# Editing a nanobody against muconolactone Delta-isomerase

Target, muconolactone Delta-isomerase from Actinomycetes: MRFHVRMDVHLPPDLDPQTRDDLITTEKAYSQDLQRAGKWPHIWRIVGEYANFSVLDVESNDELHQILSALPLFPYMKIHVTPLATHPSDVNASP

Starting nanobody, numbered sequentially along the chain: EVQLVESGGGLVQAGGSLRLSCAASGSIGRIIVSRWYRQAPGKQRELVASIYPGGTTLYVDSVKGRFTISRDNAENTLYLQMNSLKPEDTAVYYCWDRYRLPGYKDYWGQGTQVTVSS

In silico complex, binder last:
Amino acid sequence: MRFHVRMDVHLPPDLDPQTRDDLITTEKAYSQDLQRAGKWPHIWRIVGEYANFSVLDVESNDELHQILSALPLFPYMKIHVTPLATHPSDVNASP
Amino acid sequence: EVQLVESGGGLVQAGGSLRLSCAASGSIGRIIVSRWYRQAPGKQRELVASIYPGGTTLYVDSVKGRFTISRDNAENTLYLQMNSLKPEDTAVYYCWDRYRLPGYKDYWGQGTQVTVSS
């Protein structure tokens, strides 16, 4: 099942800098592992924002929620999820 | 510097179990992430499992439900419990750690052979 996910990050300005840096490096490692596992096939920087557009490919809504909730930066995120289906005009979907 | 040493590999029959260990020694900083990788003959090294601070784990689909990654932070030791082993699990298994030192540094173990016979 594929989901478009927008993640907007709003770090507190008073967050301890070492804690912030550890959260960021841990989040990067976690997202890269999910990408290598085929669960997170696409991630793009939204130009000019501390935000991303992503596509996740998972087995269920529960799996998606577990992945998102385990993000180190989850407490500082606004997340918008749009479920996706196969479009009949996709050249890879046509028999 | 950090040194990682794997152990617990060997020959096992299909359906059997093995427990891999990876002991870390040296000037150890704060652990950021630990991983197990494997490399079968003629193939690229691939991720098997990861564990993060707080205990979050991630597995590739081919090992989900059969393998369990864990870490003993007091012993600085990473584990991989491998159950219901299949011949396709035959590979050299490598541990990998990222530590916070001045900066961040990644370390690899030398690998341990796992061979699963049919």

All structures and outcomes here are computed predictions, untested by experiment.

## Trial 1: T56→F/L58→I

The binder bearing T56→F/L58→I is predicted to engage the target less tightly than the parent, meaning the best design so far. In CDR2, T56 grazes target Y30 and A70, while L58 rests against target D33 and L34. The variant has no reliable pose. Phenylalanine may be too bulky here, but this trial cannot separate the edits.

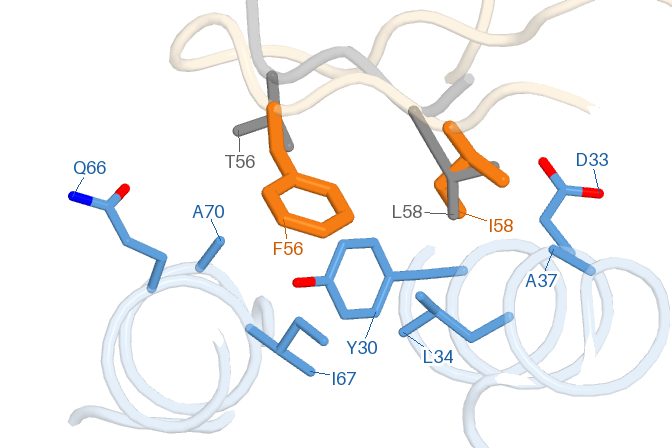
T56→F/L58→I near target Y30, D33, L34 and A70, with old side chains gray, new ones orange and target residues blue. Each close-up shows one of several predicted models, with close polar atoms joined by dashes; a bond that most other predictions lack is treated as absent in the text.

## Trial 2: S50→N/T56→V

Against the parent, the S50→N/T56→V variant loses on predicted affinity. The parent's S50, in CDR2, hydrogen-bonds to target D33. The longer asparagine might spoil that geometry, and valine removes the hydroxyl at 56, but the pose is too uncertain to tell.

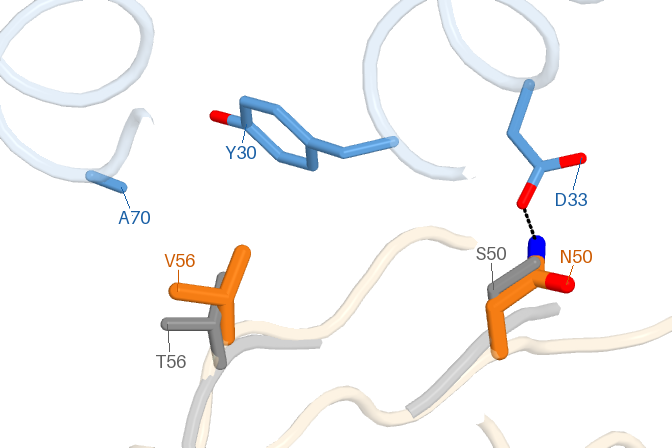
S50→N/T56→V beside target Y30, D33 and A70.

## Trial 3: R30→E

R30→E seems to hurt modelled binding. R30, in CDR1, forms a salt bridge with target D22. No dependable pose emerges for the variant, though repulsion between the two acids is a reasonable inference.

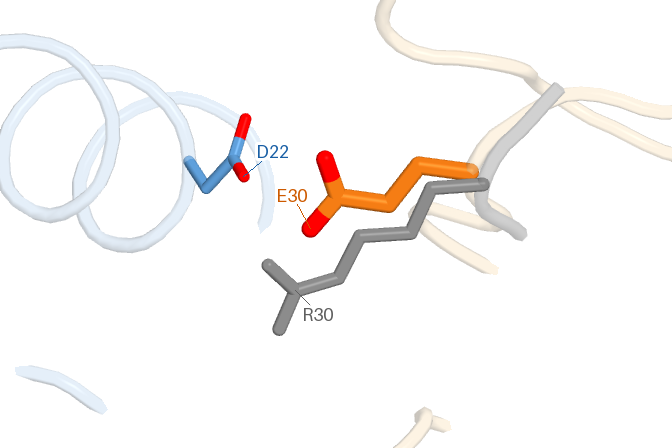
R30→E laid onto the parent's pose, near target D22.

## Trial 4: I32→L/G54→N

For I32→L/G54→N, the computed verdict is beneficial, and it becomes the parent. In CDR1, I32 lies against target D22 and T26, whereas leucine keeps only D22. In CDR2, N54 brushes target A70, where glycine has no steady contact.

Elsewhere, binder Y52 gains a hydrogen bond to the target A29 backbone and binder T56 settles against target A70, while binder R30 loses its salt bridge. The benefit may come from a small reseating, and neither edit can claim it alone.

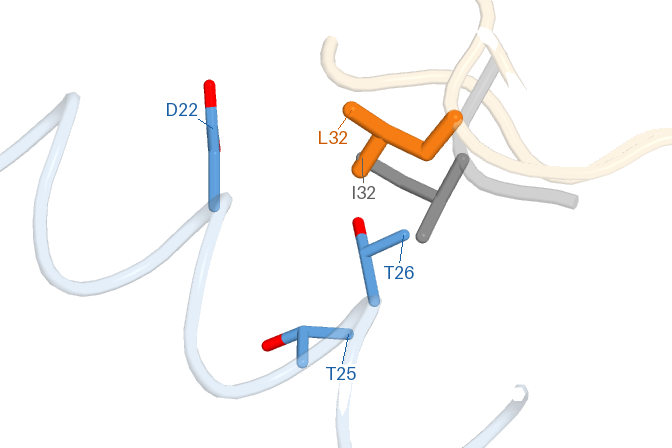
I32→L beside target D22, T25 and T26.

## Trial 5: L58→I

L58→I makes the nanobody bind far better in the prediction, and it is carried forward. Isoleucine keeps leucine's packing against target D33 and L34 and adds Y30. Framework L47 also picks up target R36, while binder T56 loses its packing with target A70.

Branching closer to the backbone probably fits the nonpolar Y30/L34 patch better. This casts suspicion on T56→F in trial 1, although the parents differ.

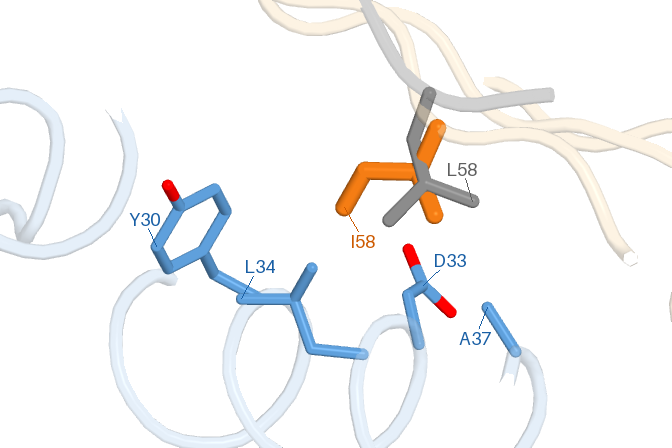
L58→I among target Y30, D33, L34 and A37.

## Trial 6: R35→Y

With R35→Y, the binder is expected to engage the target far less tightly than the parent does. R35, in CDR1, forms a salt bridge with target D33 and hydrogen-bonds to the target A29 backbone. Tyrosine still touches and hydrogen-bonds to D33, but lacks the charge and the backbone bond.

CDR3 suffers too: R98 loses its hydrogen bond to target T25, and Y104 its packing against target D21 and D22. Arginine apparently helps seat the wider interface.

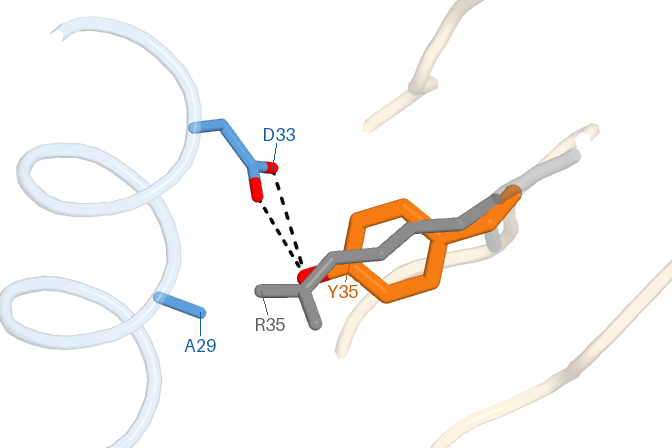
R35→Y next to target A29 and D33.

## Trial 7: R100→Y/Y104→I

The R100→Y/Y104→I variant loses heavily to the parent on computed affinity. In CDR3, R100 lies along target Q18 and D22 and pairs with the latter's charge. Binder Y104 covers target D21, D22 and T25 and hydrogen-bonds to D22. The variant cannot be placed reliably, plausibly because both a charge and a hydroxyl serving D22 are gone.

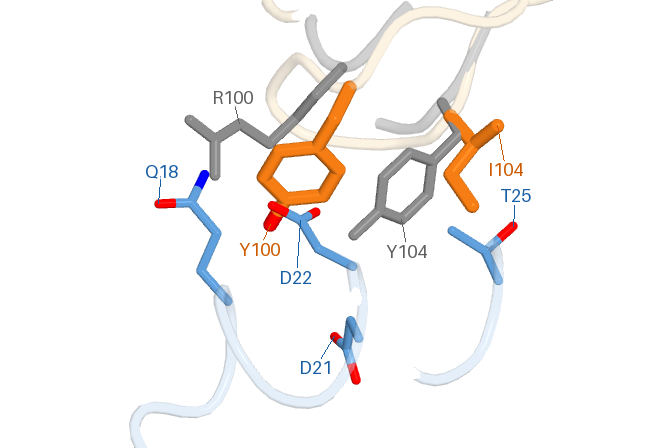
R100→Y/Y104→I overlaid on the parent's pose, with target Q18, D21, D22 and T25.

## Trial 8: Y104→D

Y104→D seems to hurt predicted binding badly. The tyrosine's packing and hydrogen bonds give way to just a hydrogen bond with target T25, and binder R98 loses its own bond to T25. The likely problem is twofold: a broad ring disappears, and an acid arrives beside the acidic target D21 and D22.

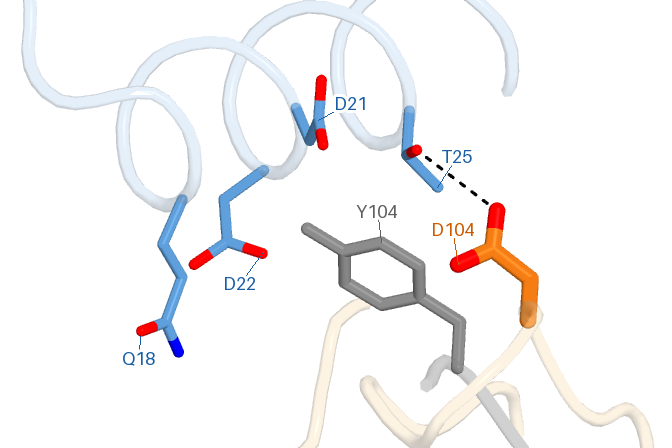
Y104→D facing target Q18, D21, D22 and T25.

## Trial 9: L32→Q/Y52→Q

The modelled verdict on L32→Q/Y52→Q is strongly detrimental. In this parent, L32 only skims the target. Y52, in CDR2, nestles against target T26, A29 and Y30, hydrogen-bonding to D33 and to the A29 and Y30 backbones. Losing that tyrosine is the likelier cause, but the edits come together and yield no trustworthy pose.

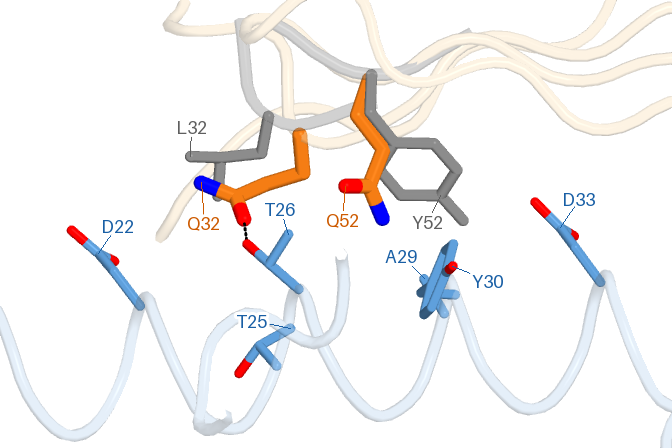
L32→Q/Y52→Q with target D22, T25, T26, A29, Y30 and D33.

## Trial 10: R35→F

R35→F is predicted to make the nanobody bind far worse. Phenylalanine can supply neither arginine's salt bridge to target D33 nor its bond to the target A29 backbone, and the pose is unresolved. Together with R35→Y, this suggests that aromatic bulk cannot replace a positive hydrogen-bond donor here.

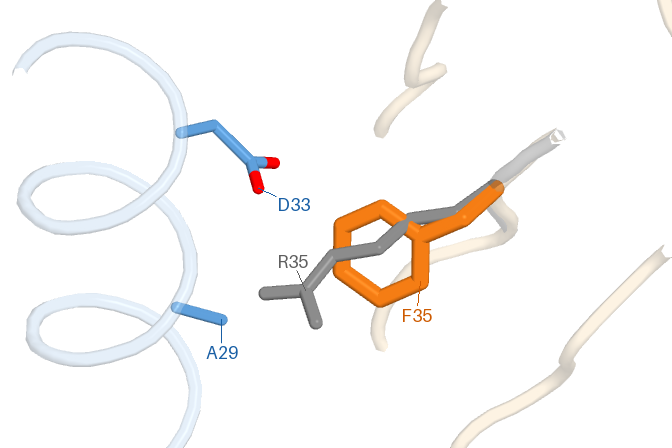
R35→F placed on the parent's pose, near target A29 and D33.

## Trial 11: I31→L/R98→L

The binder carrying I31→L/R98→L is modelled to engage the target more tightly than the parent, and replaces it. Position 31, in CDR1, makes no lasting target contact either way. In CDR3, R98's hydrogen bond to target T25 becomes a light touch from leucine, while binder L32 gains packing against T25. That packing may outweigh the lost bond, but neither edit is isolated.

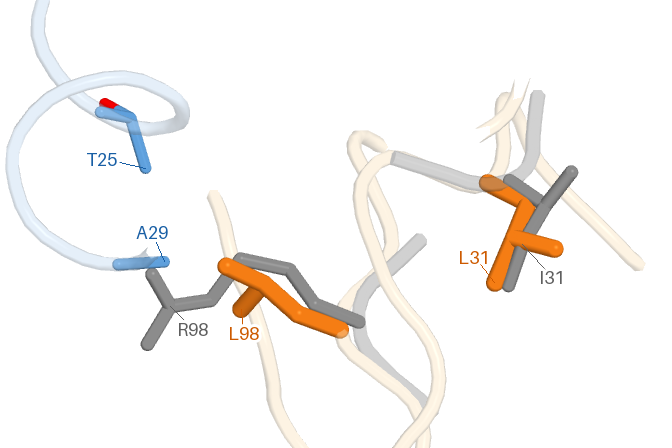
I31→L/R98→L with target T25 and A29.

## Trial 12: V33→R/R100→L

Against the new parent, V33→R/R100→L loses by a wide margin on predicted affinity. V33, in CDR1, sits just within reach of target A29 and D33, so arginine might crowd that helix. Leucine at 100 cannot keep the salt bridge to target D22. Without a credible pose, either explanation remains possible.

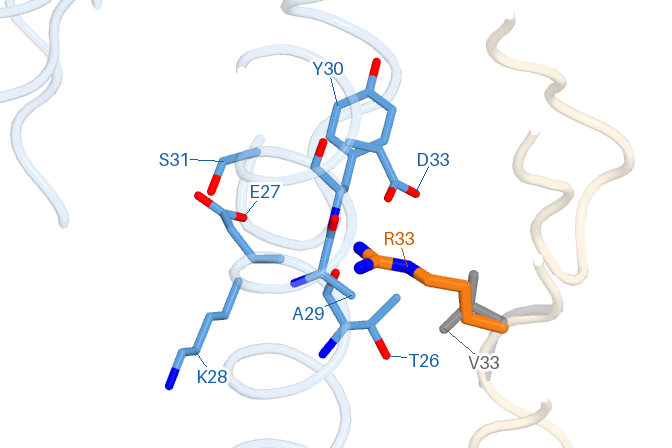
V33→R superimposed on the parent's pose, with target residues including T26, A29, Y30 and D33.

## Trial 13: P102→R

P102→R seems not to matter for computed binding, so the parent stays. Neither residue at this CDR3 position contacts the target consistently. Extra positive charge apparently earns little without a partner.

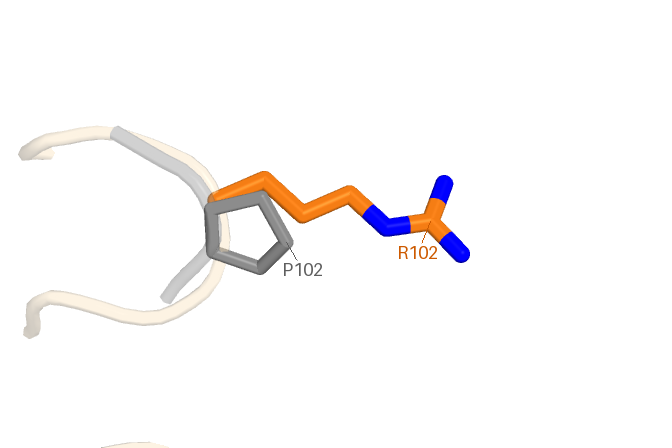
P102→R, with no target residue close enough to draw.

## Trial 14: R30→S/L32→I

R30→S/L32→I comes out as detrimental in the prediction. In this parent, R30 again forms a salt bridge with target D22, whereas serine makes no steady contact. Isoleucine at 32 trades leucine's packing on target D22 and T25 for T26. Binder Y52 gains packing against target A29, seemingly too little to offset the losses around D22.

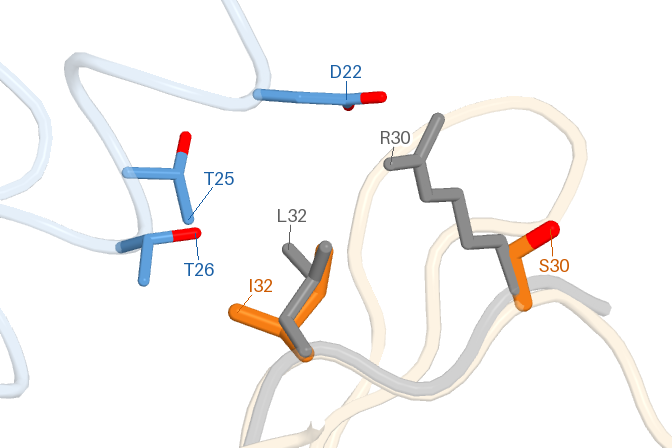
R30→S/L32→I beside target D22, T25 and T26.

## Trial 15: L32→I/L98→Q

L32→I/L98→Q is expected to make the nanobody bind far worse. Again, position 32 shifts from target D22 and T25 to T26, and binder Y52 gains target A29. Binder Q98 only brushes target T25 and A29, much as leucine brushes T25. Reduced nonpolar cover over T25 may contribute, but the contacts don't explain so large a drop.

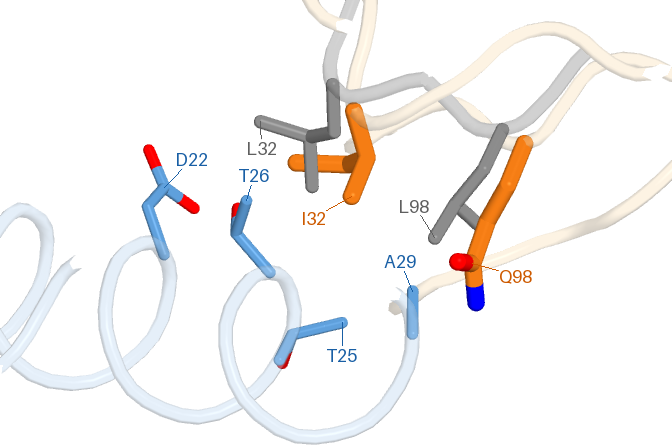
L32→I/L98→Q near target D22, T25, T26 and A29.

## Trial 16: V33→A

The binder bearing V33→A is predicted to engage the target about as tightly as the parent, which is retained. Valine grazes target A29 and D33, alanine grazes only A29, and binder Y52 gains packing against A29. Valine's extra methyl groups appear to contribute little.

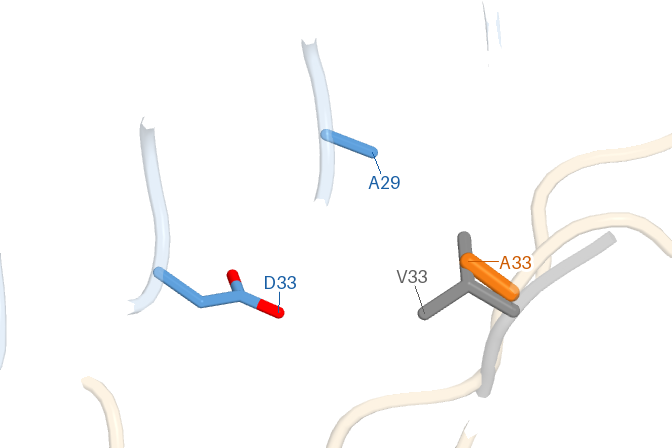
V33→A next to target A29 and D33.

## The final design

The best design is the one from trial 11. It carries I31→L/I32→L/G54→N/L58→I/R98→L, has a confidently modelled interface, and is predicted to bind far better than the starting nanobody.

Final sequence: EVQLVESGGGLVQAGGSLRLSCAASGSIGRLLVSRWYRQAPGKQRELVASIYPNGTTIYVDSVKGRFTISRDNAENTLYLQMNSLKPEDTAVYYCWDLYRLPGYKDYWGQGTQVTVSS

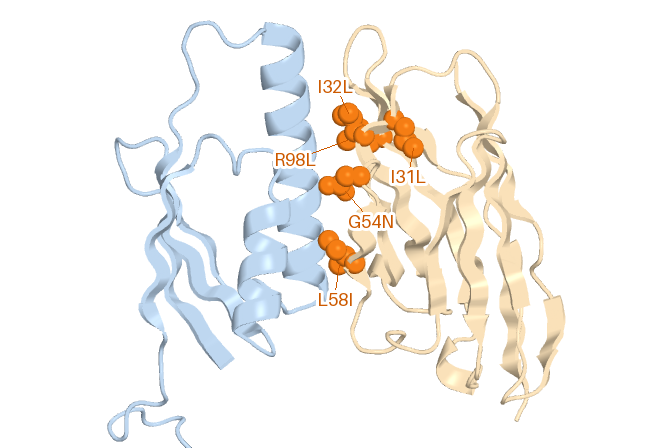
The whole final complex, with the target pale blue, the binder pale orange and side chains that differ from the start as orange spheres.

## What this target wants from a binder

The predictions favor a binder that grips two acids on the target's helical face, D22 and D33, and covers the surface between them. Around target D33, they favor arginine at binder position 35 and isoleucine at 58, which also reaches target Y30 and L34. Single edits support both. The hydroxyls of binder S50 and Y52 bond to D33 too, though their importance is inferred from paired edits.

Around target D22, they favor tyrosine at binder position 104 and arginine at 30. Arginine at 100 and leucines at 32 and 98 also look preferable, on the weaker evidence of combined edits. Binder position 33 tolerates alanine and 102 tolerates arginine, without gain.

The predictions argue against acids at binder positions 30 and 104 and aromatics at 35, and more tentatively against bulky side chains at 33 and 56.